Interviewer: The target is a fibroblast growth factor from the fish group Clupeocephala: MDLHWALVCVAVLLSVYVRSERSEMDANRDQASRLRHMWLLSIKESNMRQDAFSTDVYSVGKGKTYQLLYCRVGIGYHLQIQPNGTVRGVHEPTEHSWLKVFAVKPGVVGIHAVKSKLYLCMNNDGVAQGKTKFSADCLFKEHLEENHYTTYSSAAHPGLYLALSHRGHLRRGDSVGPHHASSHFLPRKVTVS

The starting binder is a 63-residue miniprotein: MSEKKRQALAEVNQKLKANGFTRELTEEEVEESLRDYPYIDDSYSLDQLSIFFLGTAVRFFEQ

Backbone model:
Amino acid sequence: MDLHWALVCVAVLLSVYVRSERSEMDANRDQASRLRHMWLLSIKESNMRQDAFSTDVYSVGKGKTYQLLYCRVGIGYHLQIQPNGTVRGVHEPTEHSWLKVFAVKPGVVGIHAVKSKLYLCMNNDGVAQGKTKFSADCLFKEHLEENHYTTYSSAAHPGLYLALSHRGHLRRGDSVGPHHASSHFLPRKVTVS
Amino acid sequence: MSEKKRQALAEVNQKLKANGFTRELTEEEVEESLRDYPYIDDSYSLDQLSIFFLGTAVRFFEQ
Repeated sequence: MDLHWALVCVAVLLSVYVRSERSEMDANRDQASRLRHMWLLSIKESNMRQDAFSTDVYSVGKGKTYQLLYCRVGIGYHLQIQPNGTVRGVHEPTEHSWLKVFAVKPGVVGIHAVKSKLYLCMNNDGVAQGKTKFSADCLFKEHLEENHYTTYSSAAHPGLYLALSHRGHLRRGDSVGPHHASSHFLPRKVTVS
Repeated sequence: MSEKKRQALAEVNQKLKANGFTRELTEEEVEESLRDYPYIDDSYSLDQLSIFFLGTAVRFFEQ
């Protein structure tokens, strides 16, 4: 009889403990969701002020640092964002290859083309395009891979990668993974003198 | 940490408290996140720094 009561008490205590852990995990998930929402709203509010992550501070070019995004695929291409929003690679950098990569939180960046004043964005189909307004579609996870190349994947649309073909044309982000040379970039810092 | 970064951190922590969070983001957590982002300096506006620090809280509070 004492053994039966001891087993019942242990079973009850274990079930209470398990329910308590589930409730704490649910509360933590809710807090994380609220915090992410606050973060996204703060980005939207900054864009409404027309000053968030603007490159106008960088436009004078004197002593400022920019990045080129060099993709290893094919003969090697520098990412460019043309004024009409077309994204492609060119072997020799152009004025549209001058980028400002800016972090919005650890591991997540935006990419701004200094000359065209467009942000690199990717839709849910994995098509990258330059856009005038910075939105959640313009957030990329920046990840240093084991081979020392960097990949850029859509934060809003997981599993979609920024990629170029062997001929330097934009590839759909759903056509490659992080192990493919088409998605492998070297961010190169350059300083305008 | 610079005075500007401390001001941004204080603003983030005020926003967290106003939204019911009891945990604060610490200077050590901010300095850890900035180690990999040396280009985030005081040329960033308070608004930009605050956005980055709020994003830092997103990362650390999920752990």

Where do they meet?

Designer: On the target, a helical stretch presents L35, M38, W39, S42 and I43, with R36 and R49 adding charge. Nearby, a strand runs from V101 to K105 and into a loop at P106 and G107. The binder covers this site mainly with its third helix, helped by its first helix and loops. All structures and binding verdicts here are computed, not measured. Each design is compared with the baseline, the best so far.

Interviewer: Would Y37->F, in a binder loop, hurt the predicted grip on the target?

Designer: Yes, it is expected to weaken binding. Y37 rests against target A103 and P106 and hydrogen-bonds to the backbone of G107. Phenylalanine keeps the ring but lacks the hydroxyl, and the variant finds no reliable pose. That suggests the polar tip helps seat this loop in the starting design.

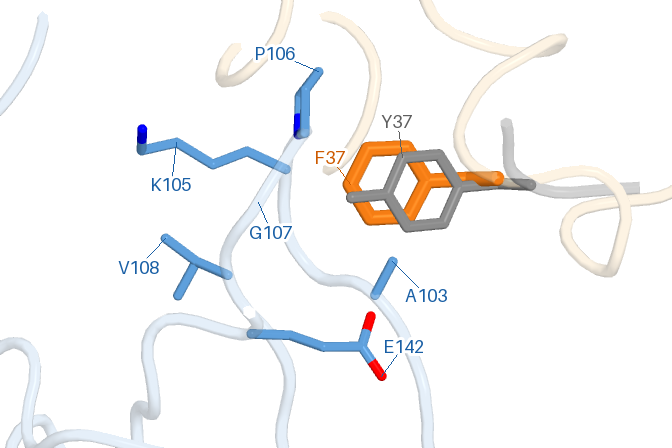
Y37->F on the baseline's pose near target A103, P106 and G107, with the old side chain gray, the new one orange and the target's residues blue. The close-ups each come from a single predicted structure, whose polar contacts are dashed; the text follows the consensus of the predictions, so the two can differ.

Interviewer: Tell me whether K15->A + Y37->R gains or loses predicted affinity.

Designer: It loses predicted affinity. Binder K15, in the first helix, lies against target M38, which alanine may be too short to reach. Arginine replaces the flat ring at 37 with a flexible, charged chain. The docking becomes uncertain, and either edit could be responsible.

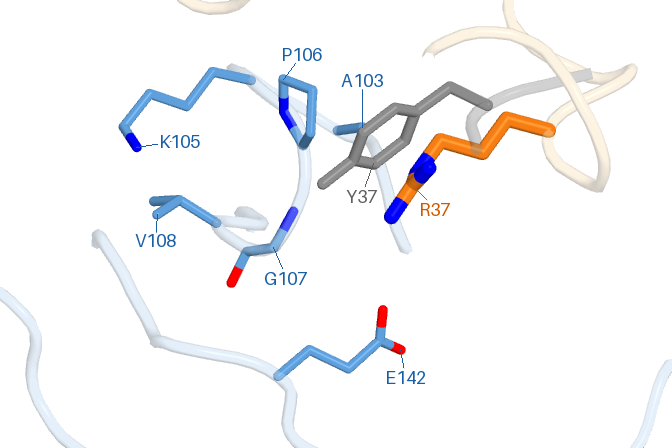
Y37->R beside target A103, P106 and G107.

Interviewer: Y37->K + L54->M: good idea or bad idea for binding?

Designer: Bad idea, as modelled; binding drops. Lysine also gives up the ring at 37, while methionine puts a more flexible chain where binder L54, in the third helix, meets target M38 and W39. No dependable pose emerges, and the two effects can't be separated.

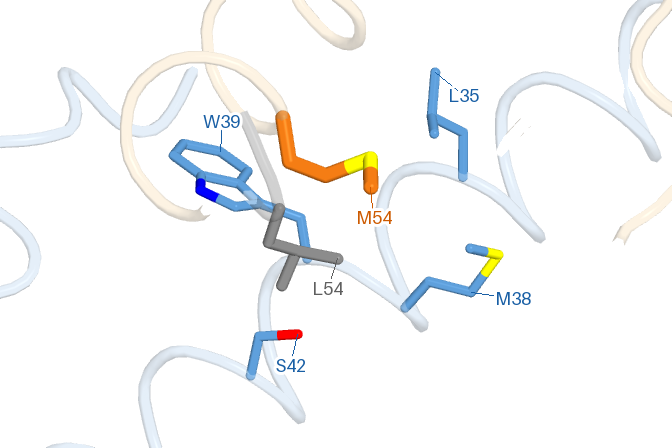
L54->M among target L35, M38, W39 and S42.

Interviewer: Does binding get worse or better with F52->W, in the third helix?

Designer: Worse, the prediction says. Binder F52 lies across target A103, K105 and P106. Tryptophan's double ring may be too bulky for that surface, though without a trustworthy pose this is only an inference. The starting design is still the baseline.

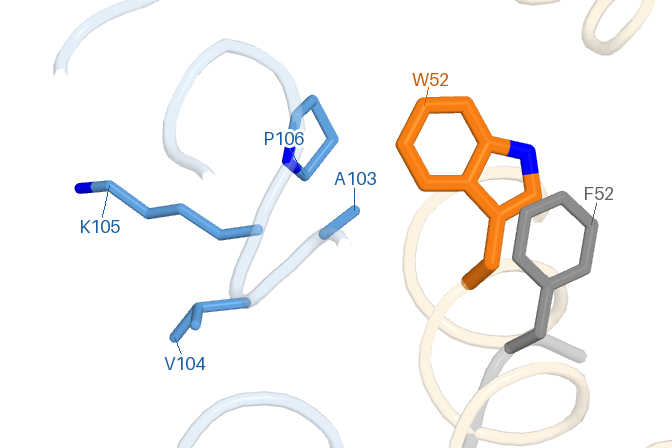
F52->W next to target A103, V104, K105 and P106.

Interviewer: Does F52->Y improve complementarity at the interface?

Designer: Yes, predicted binding improves greatly. Tyrosine keeps the contacts with target A103, K105 and P106 and adds V104, while binder Q48 now meets target A52. A single ring with a small extension seems to fit this strand more fully. No hydrogen bond appears for the hydroxyl, so the visible gain is in packing. This design becomes the baseline.

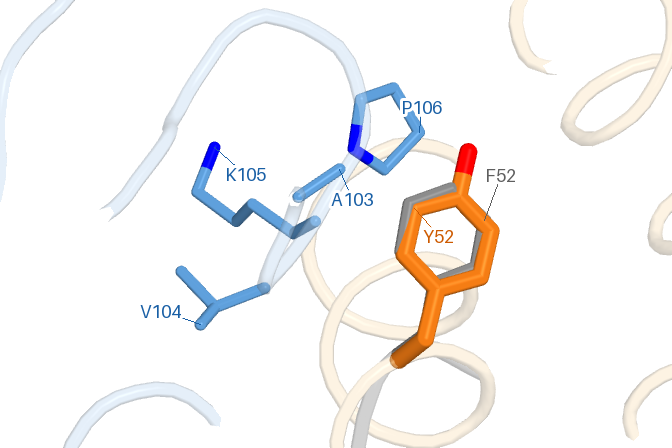
F52->Y next to target A103, V104, K105 and P106.

Interviewer: Is binding diminished in the L54->V variant?

Designer: Yes, the model has it diminished. Valine still touches target M38 and W39, but its neighbours shift: binder F21 loses M38 and binder V58 loses W39, although binder L16 picks up M38. The shorter, branched side chain probably supports this hydrophobic cluster less well. L54 stays.

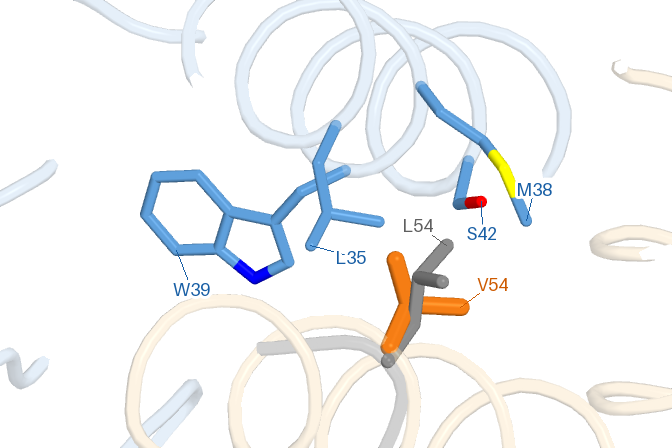
L54->V among target L35, M38, W39 and S42.

Interviewer: Would G55->F, in the third helix, hurt the binder's grip?

Designer: Yes, a severe weakening is predicted. Binder G55 only grazes target W39, V104, K105 and P106, right where the target's helix and strand come together. With phenylalanine there is no settled pose. Glycine probably lets the helix approach closely, leaving no room for a ring.

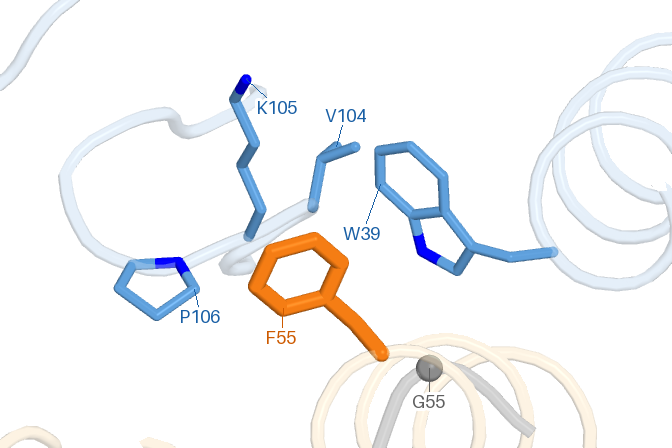
G55->F facing target W39, V104, K105 and P106.

Interviewer: Tell me whether Y44->M, in a binder loop, gains or loses affinity.

Designer: It loses a great deal of predicted affinity. Y44 only brushes target Y58, F102 and A103, yet the methionine variant has no reliable placement. Such light contacts don't explain the loss; perhaps the tyrosine also holds its own loop in shape.

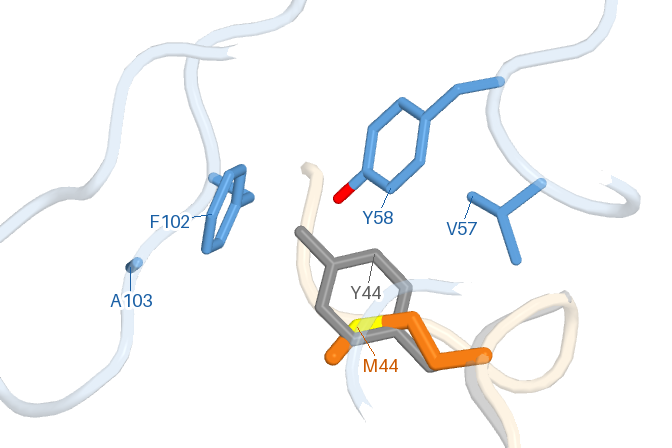
Y44->M on the baseline's pose near target Y58, F102 and A103.

Interviewer: A57->S, in the third helix: good idea or bad idea?

Designer: Bad idea; computed binding drops. Both residues just skim target L35, so the contacts offer no explanation. Serine is more polar and less suited to helices than alanine, which might matter beside a hydrophobic patch.

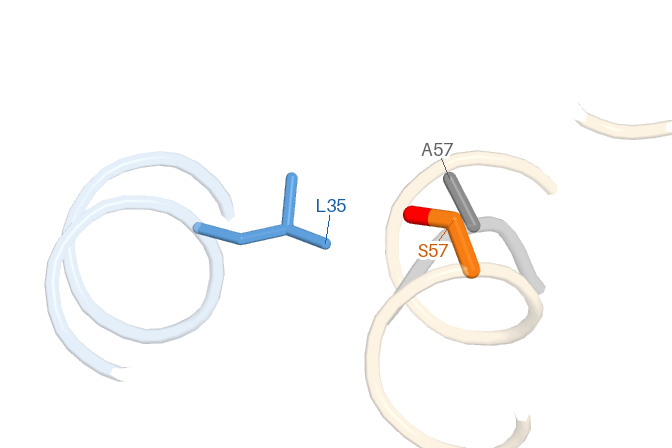
A57->S near target L35.

Interviewer: Does binding get worse or better with K15->R?

Designer: Most likely neither, by the prediction. Arginine leans on target M38 just as lysine does. Both have a long hydrocarbon stem and a positive tip, which may make them interchangeable here. The baseline keeps K15.

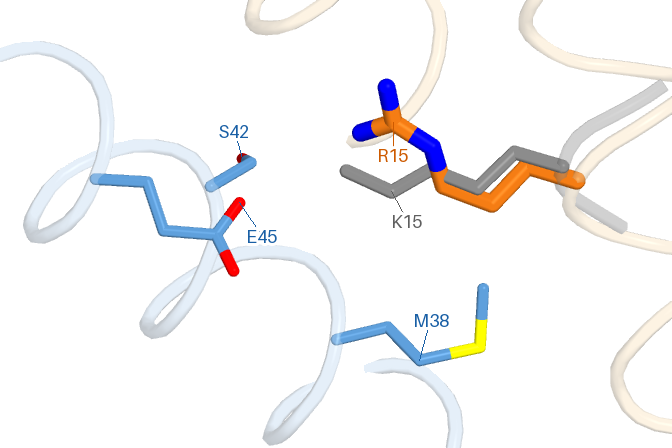
K15->R near target M38, S42 and E45.

Interviewer: Does Y37->N improve complementarity?

Designer: No, modelled binding worsens sharply, and the pose becomes uncertain. Asparagine can hydrogen-bond, but it is probably too short to reach the backbone of target G107 while covering A103 and P106. Taken with the phenylalanine result, this suggests that ring and hydroxyl work together at this stage.

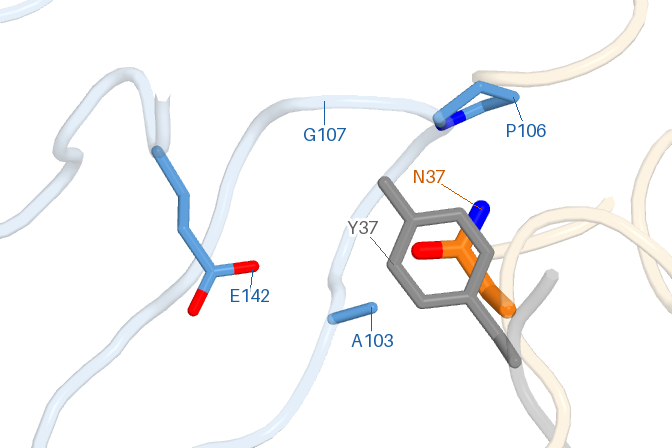
Y37->N on the baseline's pose near target A103, P106 and G107.

Interviewer: Is binding diminished by Y39->E, in a binder loop?

Designer: Yes, heavily diminished in the prediction. Binder Y39 sits lightly over target V101, F102, A103 and V109, and the glutamate variant lacks a credible pose. A negative charge may be an awkward match for that nonpolar patch, with target E142 nearby, but the explanation is tentative. The baseline still carries only F52->Y.

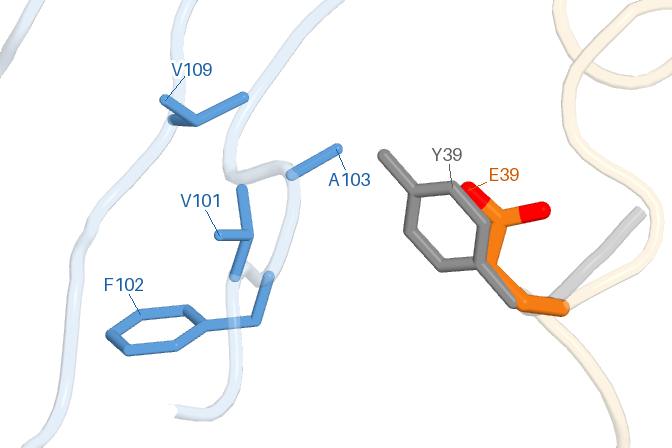
Y39->E on the baseline's pose near target V101, F102, A103 and V109.

Interviewer: Would I51->V + R59->F, both in the third helix, hurt the grip?

Designer: No, the pair is predicted to improve it. Valine keeps target S42 and I43 and gains V104, while giving up F53 and a backbone hydrogen bond to W39. Phenylalanine takes over arginine's place against target P106, and aromatic rings often pack well on proline. Binder E62 loses its packing against target A32. Neither edit can take the credit alone, and both enter the baseline.

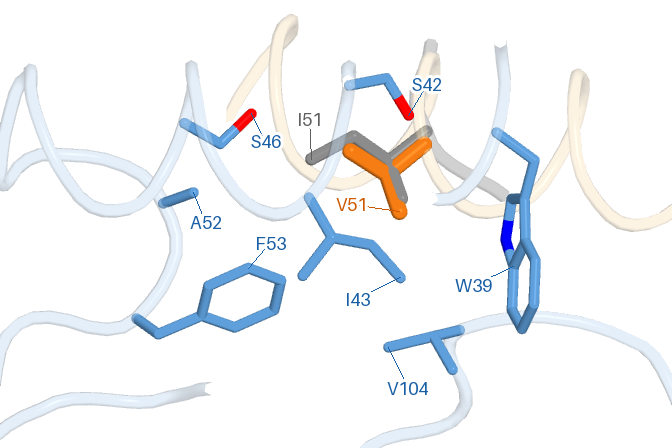
I51->V among target W39, S42, I43, F53 and V104.

Interviewer: Tell me whether Y39->E + F59->V gains or loses affinity.

Designer: Neither; predicted affinity is about unchanged. Glutamate makes no lasting contact with the target, valine still rests on target P106, and binder E62 regains target A32. So the earlier cost of Y39->E depends on context. The newer baseline may tolerate it, or valine may compensate; the contacts don't say which. Neither edit is kept.

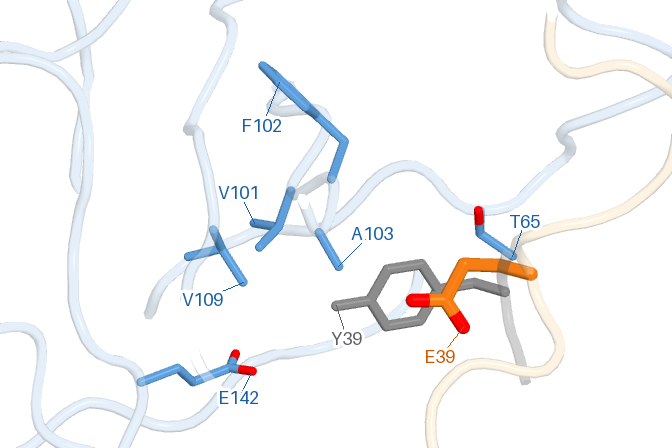
Y39->E near target V101, A103, V109 and E142.

Interviewer: E62->D, at the end of the third helix: good idea or bad idea?

Designer: Bad idea; binding is expected to drop. In this baseline, binder E62 forms a salt bridge with target R36. Aspartate has the same charge but is one carbon shorter, and it only grazes A32 and R36. Binder V51 also loses target V104. Reach seems to matter as well as charge, and E62 stays.

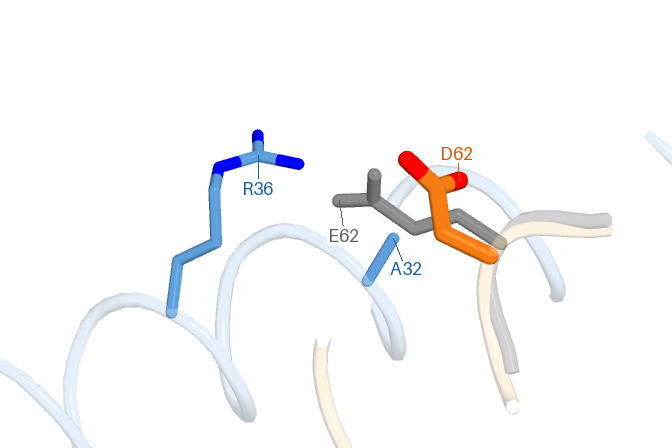
E62->D near target A32 and R36.

Interviewer: Does binding get worse or better with Y39->R?

Designer: Better, according to the model. Where tyrosine made only glancing contact, arginine packs against target V101 and A103, hydrogen-bonds to Q67 and forms a salt bridge with E142. Its long stem and positive tip seem to suit a nonpolar patch with an acidic rim, a pairing glutamate cannot offer.

The surroundings adjust too. Binder S33 meets target P106, and binder Y44 hydrogen-bonds to the backbone of target A103. Binder Y37 leaves target A103 and trades its hydrogen bond to G107 for packing, so that bond is not indispensable. Y39->R joins the baseline.

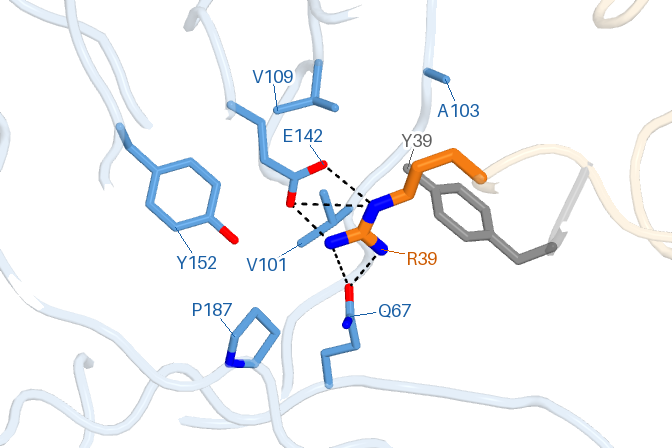
Y39->R, with the old binder laid onto the new pose, near target Q67, V101, A103 and E142.

Interviewer: Does F21->R + D47->W improve complementarity?

Designer: No, predicted binding is far worse, with no stable placement. Binder F21, in a loop, nestles against target Q31, R34, L35 and M38, and arginine would bring a positive charge beside R34. Binder D47, in the third helix, hydrogen-bonds to target S46 and forms a salt bridge with R49, which tryptophan cannot do. Either edit could do the damage, and neither is kept.

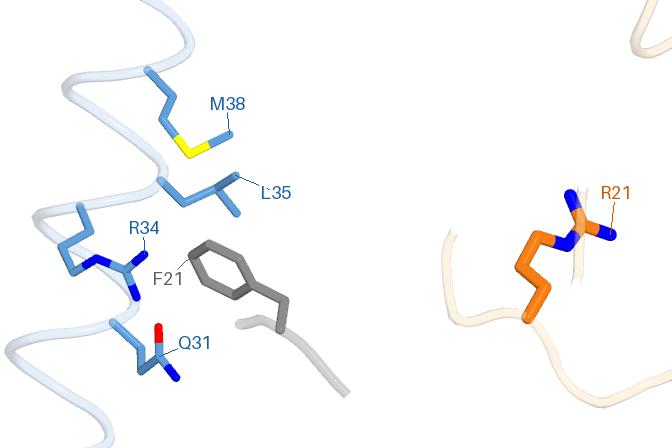
F21->R on the baseline's pose near target Q31, R34, L35 and M38.

Interviewer: Which design comes out best overall?

Designer: The one carrying Y39->R + I51->V + F52->Y + R59->F. It has a confidently modelled interface and is predicted to bind far better than the start. Its sequence is: MSEKKRQALAEVNQKLKANGFTRELTEEEVEESLRDYPRIDDSYSLDQLSVYFLGTAVFFFEQ

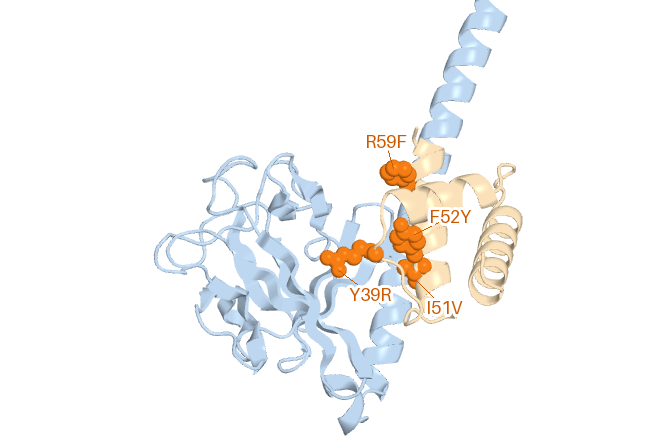
The whole final complex, with the target pale blue, the binder pale orange and the side chains that differ from the start as orange spheres.

Interviewer: What does this target want from a binder?

Designer: The predictions favor hydrophobic cover for the target's helix around L35, M38 and W39, supplied by binder F21, L54, V58 and F61, with leucine preferred to valine at 54. Along the target's strand and loop, from A103 to G107, they favor tyrosines at binder positions 52, 37 and 44. Valine at 51 and phenylalanine at 59 are favored as a pair, though 59 may not need a ring.

Around that core, they favor matched charges with enough reach: binder R39 for target E142 and E62 for target R36, with D47 retained opposite target R49. Lysine and arginine serve about equally at binder position 15.

They argue against bulk at binder position 55, tryptophan at 52, serine at 57 and aspartate at 62, and glutamate at 39 is at best tolerated. They also counsel care with residues like G55 and Y44, where a light touch on the target does not mean a position is free to change.